A site that mixes exposed arginines, open backbone groups and aromatic side chains asks a binder to manage charge, hydrogen bonding and nonpolar packing together. That was the problem facing a 67-residue minibinder on a DUF4440 domain-containing protein from the Telluria group.

Target sequence: MKALACGICFILAQLACHPAHAAKAQPSQRAGESDVEAQLLALERQRADAILRRDAPALRELMDRYYRHVESRGRVRSKTELLTALERGDFRFQLYESETADVQLLPGGQSAVVAGVFRSQQKGGKLFRGRYVHVWVREPEGWKNTYHQGTEIKQAADQSACN

Starting binder: SEVAKYLNDKFGESFEEDLEKFFEENIYLSIDEIYEKFKAVQKDLAKSDDEEVEEALKELIRRFIAD

Predicted structure:
């Protein structure tokens, strides 16, 4: 009779000690992060498509008013300067796409970094391959792109072109 | 490319390479401004008022923009 009461207390004590640590890995927080990742990957595709199609209204809607654009070759553009150049035809890409996109939601859940490799090609130009970093910020109307920076990947020295 | 070959044939085999280096040094300028500055320092180009050359050169500058 007394041994059964001891066994019940032992089981409850073990559950209380271990489940508390496991409960810190909350399913709702992980699901929310997965949903944010999917949203940002879709927005990255929309961003690349808007550039490729020269859709200035679509690109404007993806960006906040503080947007800063640092080209892989060193030119810095404001949001207005970028959109004006796009409408003017300074960008005539026949290819513009991400090869990779790694989404990192920052602590607090109000900002995210997306980084990866992209390829681009102006009509009649050479294929360009670079690394990019985008910063996205959460706003009441959704996620907005606030920063782009590219960096050229020169040659196949670091690529599978040799493979 | 056809544009790069056309300009290289007219102004020297290193023309595209020289223009790209100049573009990188003047990255903050518009395409029109880069064209005018490059024309001012390239002696054979400075003598030219050929609209076909101007269009070809601006097209080549445009192709250096990657993102």
């Amino acid at each position: 009779m007394k041994a059964l009461a001891c066994g019940i207390c032992f089981i409850l004590a073990q559950l209380a000690c271990h489940p508390a640590h496991a409960a810190k890995a909350q399913p709702s927080q992980r699901a929310g992060e997965s949903d944010v990742e999917a949203q940002l990957l879709a927005l990255e595709r929309q961003r690349a498509d808007a550039i490729l199609r020269r859709d200035a209204p679509a690109l404007r809607e993806l960006m906040d008013r503080y947007y800063r654009h640092v080209e892989s070759r060193g030119r810095v553009r404001s949001k207005t300067e970028l959109l004006t150049a796009l409408e003017r035809g300074d960008f005539r890409f026949q290819l513009y796409e991400s090869e990779t996109a790694d989404v990192q939601l920052l602590p607090g859940g109000q900002s995210a970094v997306v980084a990866g490799v992209f390829r681009s090609q102006q009509k009649g130009g050479k294929l360009f391959r670079g690394r990019y970093v985008h910063v996205w910020v959460r706003e009441p109307e959704g996620w907005k792109n606030t920063y782009h920076q590219g960096t050229e990947i020169k040659q196949a020295a670091d690529q599978s072109a040799c493979n | 490319s056809e544009v790069a070959k056309y300009l290289n044939d007219k102004f020297g085999e290193s023309f595209e390479e020289d223009l790209e280096k100049f573009f990188e040094e003047n990255i903050y300028l518009s395409i029109d401004e880069i064209y005018e500055k490059f024309k001012a320092v390239q002696k054979d180009l400075a003598k030219s008022d050929d609209e076909e050359v101007e269009e070809a050169l601006k097209e080549l500058i445009r192709r250096f923009i990657a993102d």

Every structure here, and every gain, loss or tie, was estimated by computation rather than measured. Each round made substitutions in the parent sequence, meaning the best binder up to that point.

Round 1 tried F64Y in the binder's last helix, where F64 hydrogen-bonded through its backbone to target R73. Predicted affinity was lower. The variant could not be placed reliably on the target, so poor tolerance of the added hydroxyl was only a guess.

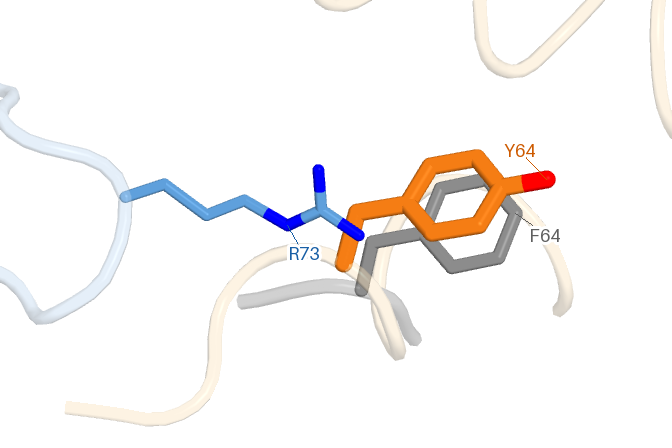
F64Y beside target R73, with the old side chain gray, the new one orange and target residues blue. In every panel, a dashed line is a polar contact in that particular model; the text follows the consensus of the predictions, so the two can differ.

Round 2 combined S30W and R62E. Loop residue S30 had no stable partner, while helical R62 lay against target D90 and R92 and hydrogen-bonded to G89 and Q122. The pair gave much lower predicted affinity. No trustworthy binding geometry emerged, and neither the added bulk nor the charge reversal could be singled out.

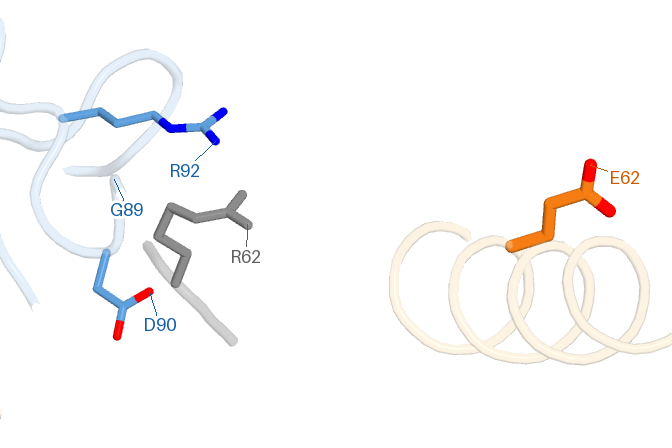
R62E overlaid on the earlier design's pose, with target G89, D90 and R92.

Round 3 made I31V, trimming a helix 3 residue that rested on target D90. Predicted affinity was higher, and V31 entered the parent sequence. Valine kept the packing and added a backbone hydrogen bond to D90, while binder S30 reached target R88, although binder R63 lost a bond to target K123. The smaller side chain probably let this segment sit closer.

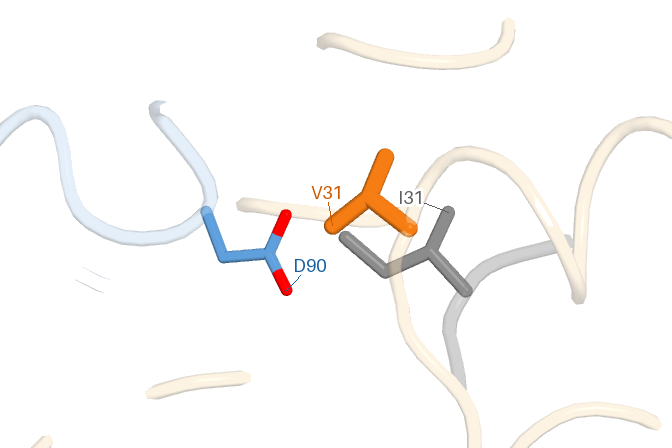
I31V next to target D90.

In round 4, R63Q replaced a last-helix arginine that touched target G124 and G125 and bonded to the G124 backbone. With higher predicted affinity, this substitution was carried forward. Glutamine retained those contacts and also bonded to the backbone of target K123. A shorter, neutral amide plausibly matched the loop's exposed peptide groups better.

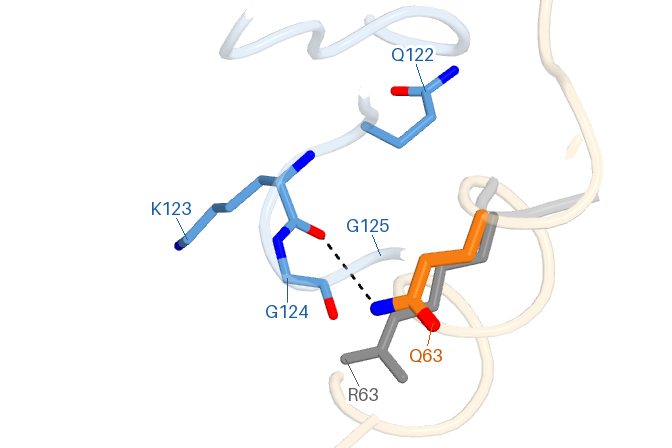
R63Q with target Q122, K123, G124 and G125.

Round 5 tested D67L at the binder's C-terminus, where aspartate hydrogen-bonded to target H69 and S72 and contacted E71 and F118. Predicted affinity was essentially unchanged, so D67 stayed. Leucine reached target L82, F91 and F93 and made a backbone bond to Y96, but the S72 bonds disappeared, as did backbone bonds from binder V31 and A66. Nonpolar packing and relief of repulsion from target E71 may have offset those losses.

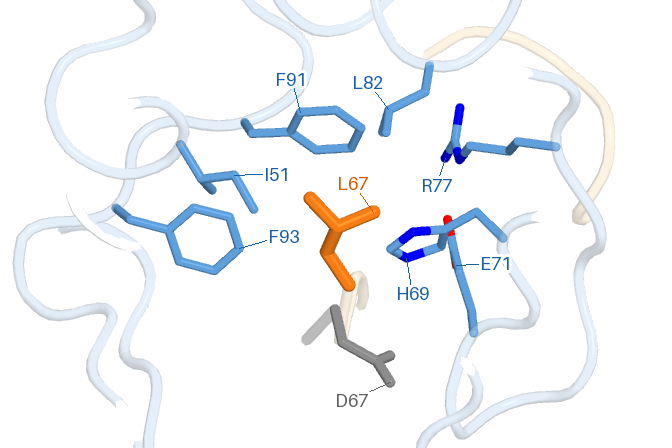
D67L among target H69, E71, L82, F91 and F93.

Round 6 introduced S30D at a loop serine that leaned on target R88. Predicted affinity stayed about level, and serine was retained. Aspartate formed salt bridges with target R75 and R88 but sat near the acidic D90, to which binder V31 lost its hydrogen bond. The gains and costs apparently cancelled.

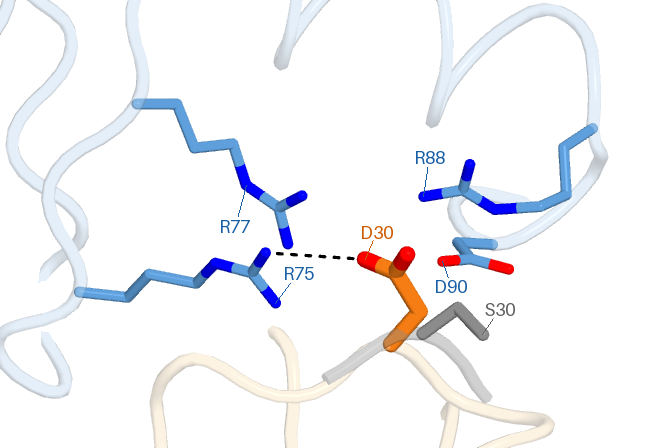
S30D with target R75, R77, R88 and D90.

Round 7 made V31S, replacing the valine that packed against and bonded to target D90. The variant had lower predicted affinity and was dropped. Serine only grazed target R75 and D90, and binder Y28 and S30 lost contacts too. This suggested that a compact nonpolar side chain helped seat the neighboring loop.

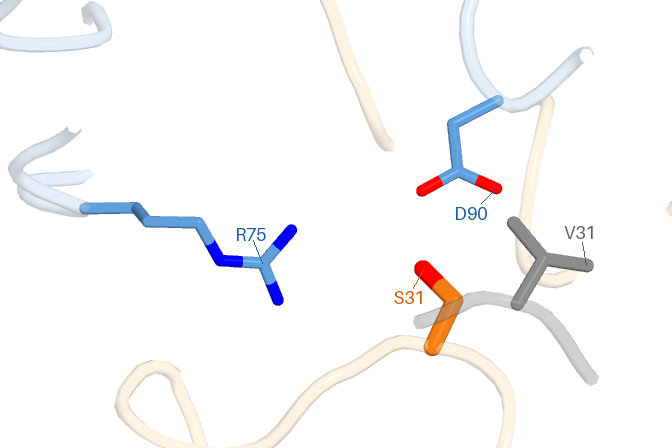
V31S near target R75 and D90.

In round 8, I27S changed a loop residue that lay against target R73 and R75 and made a backbone bond to R75. Predicted affinity was far lower, so I27 remained. Serine preserved the hydrogen bond but none of the packing. Arginines have nonpolar stems beneath their charged tips, and covering these was probably the isoleucine's contribution.

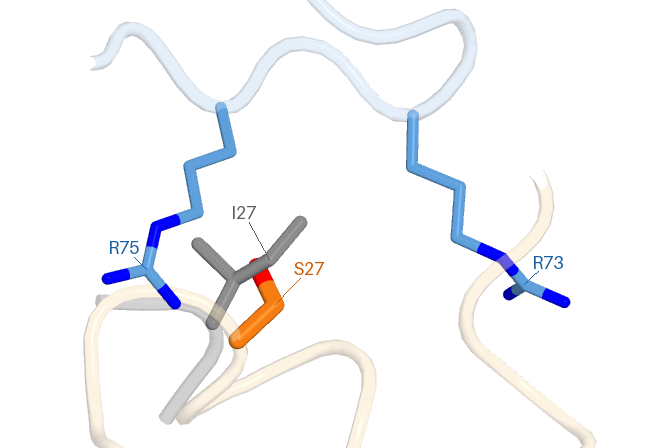
I27S beside target R73 and R75.

Round 9 tried F64M, where phenylalanine's only steady target contact was its backbone bond to R73. There was no appreciable shift in predicted affinity, and the parent sequence stood. Methionine kept that bond, and binder D67 picked up contact with target Y96. A nonpolar side chain seemed sufficient here, with or without a ring.

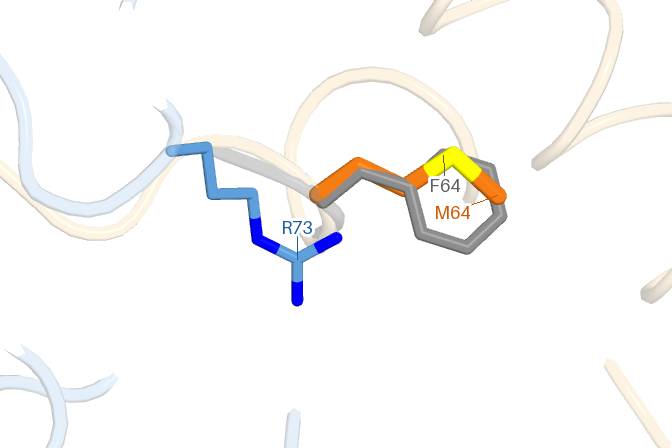
F64M next to target R73.

Round 10 applied Q63Y to the glutamine that bonded to the backbone of target K123 and G124. Predicted affinity came out much lower, and glutamine stayed. Tyrosine rested on target K126 instead. Despite new contacts elsewhere, binder E24, I27 and F64 all lost interactions with target R73, suggesting that the bulky ring shifted the whole binder.

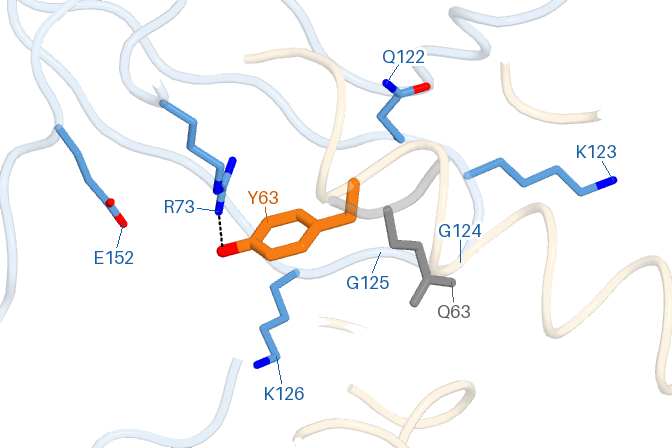
Q63Y with target R73, Q122 through K126, and E152.

Round 11 paired L29F with Q63K. Loop residue L29 made a backbone bond to target R75, and Q63 held the target's K123 to G125 loop. This variant was rejected with far lower predicted affinity. F29 kept its bond, whereas K63 found no lasting partner. The lost amide contacts were a plausible cause, though the phenylalanine could also have contributed.

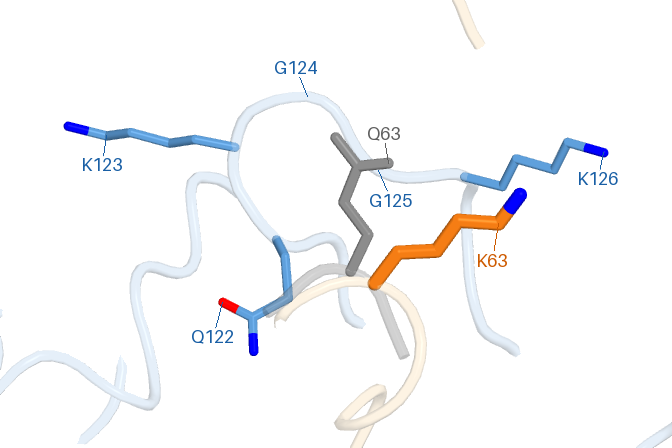
Q63K alongside target Q122 through K126.

Round 12 tested D67Y, replacing the terminal aspartate bonded to target H69 and S72. Predicted affinity was lower, leaving D67 in place. Tyrosine packed broadly, including against target I51, L82, F91, F93 and Y96, but the S72 bonds vanished. So did the salt bridge from binder E24 to target R73 and the bond from binder A66 to target S120. Fitting the ring in probably cost more than its packing returned.

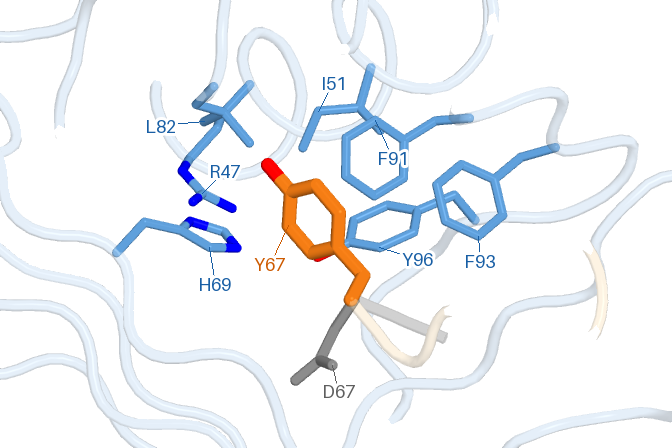
D67Y among target I51, H69, L82, F91, F93 and Y96.

Round 13 combined L57V and A66Q. L57, in the last helix, had no persistent target contact, while tail residue A66 touched target F128 and made a backbone bond to S120. Predicted affinity was higher, and both substitutions joined the parent sequence. V57 still had no steady partner and Q66 kept the same ones as alanine, so the contacts explained neither the gain nor which substitution supplied it.

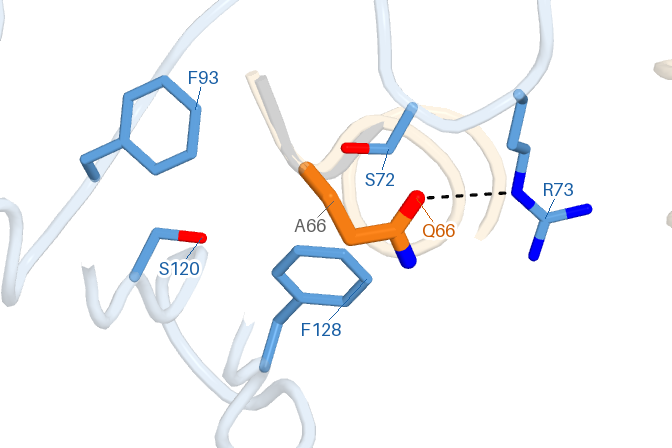
A66Q with target S72, R73, F93, S120 and F128.

Round 14 made Q66L and D67F in the tail. Q66 contacted target S120 and F128, and D67 hydrogen-bonded to target H69, S72 and H148. Together they gave lower predicted affinity, and neither was kept. L66 lay against target R73 and F128, F67 reached the hydrophobic patch around F91, and both bonded to the S72 backbone. Giving up the earlier polar network may have outweighed this packing, although the two effects could not be separated.

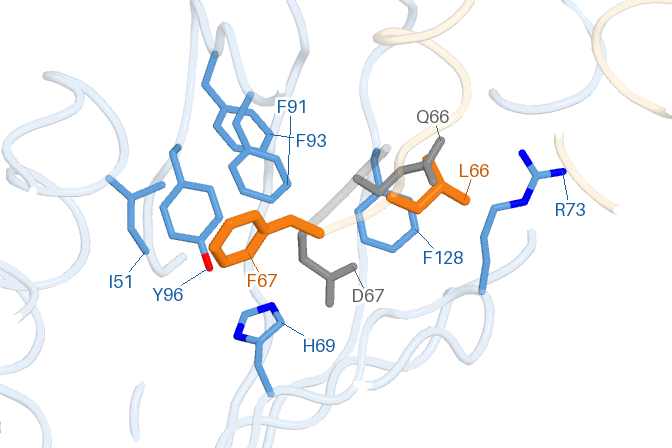
Q66L and D67F with target I51, H69, R73, F91, F93, Y96 and F128.

In round 15, R62P replaced the arginine that touched target D90 and R92 and bonded through its backbone to Q122. Lower predicted affinity left the parent sequence as it was. Proline retained only the R92 contact, and binder Q63 lost its bond to target G124. With its constrained ring and no backbone NH, proline likely distorted this end of the helix.

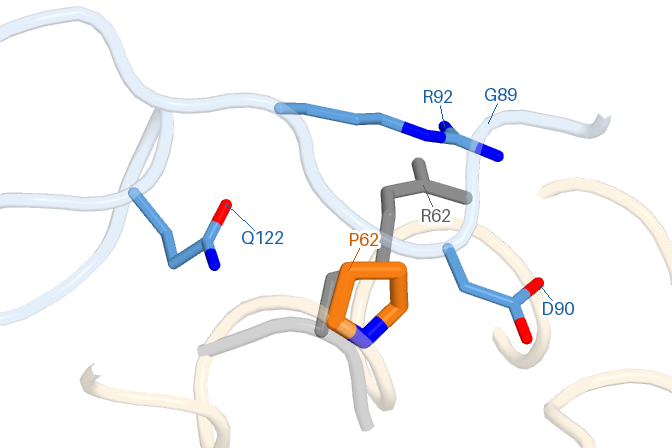
R62P near target G89, D90, R92 and Q122.

Round 16 paired V31F with I65V. V31 sat against target D90, while tail residue I65 touched target F91 and made a backbone bond to Q122. Predicted affinity was much lower, and both were discarded. V65 kept the same partners, but F31 spread onto target R75 and lost the D90 hydrogen bond, and binder Y28 and Q63 also lost bonds. Crowding at binder position 31 was a reasonable suspect, though I65V was never tested alone.

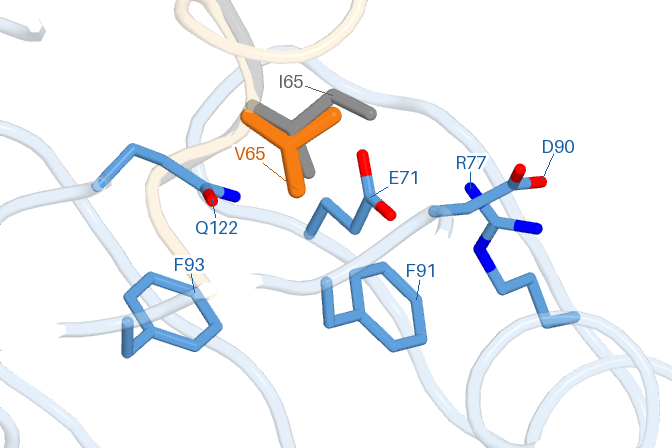
I65V with target E71, R77, D90, F91, F93 and Q122.

The best design was the round 13 variant, carrying I31V, L57V, R63Q and A66Q. Its predicted affinity was far higher than that of the starting binder, and its interface was modelled with confidence.

Final binder: SEVAKYLNDKFGESFEEDLEKFFEENIYLSVDEIYEKFKAVQKDLAKSDDEEVEEAVKELIRQFIQD

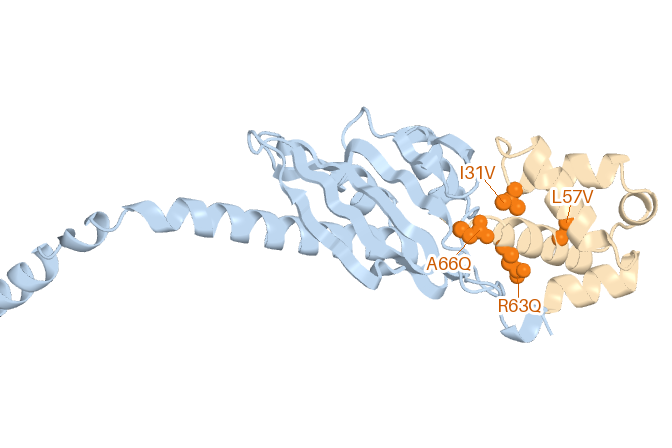
The final complex, with the target pale blue, the binder pale orange and side chains that differ from the start as orange spheres.

Overall, the predictions favored a binder that covered target R73 and R75 with nonpolar I27, alongside salt bridges from binder E20 and E24 to R73 and backbone bonds from binder residues 27 to 29 to R75. They favored compact valine at binder position 31 over isoleucine or serine, and a neutral amide at 63 against the target's glycine loop. Binder position 64 accepted phenylalanine or methionine. The best design also kept R62 against target D90 and R92, I65 on F91 and Q66 on F128, with Q66 supported only in combination with V57. At binder position 67, hydrogen-bonding aspartate and nonpolar leucine fared about equally.

The predictions disfavored serine at binder positions 27 and 31, proline at 62, and tyrosine at 63, 64 or 67. Extra salt bridges or broader packing brought no predicted gain when they came at the expense of existing hydrogen bonds.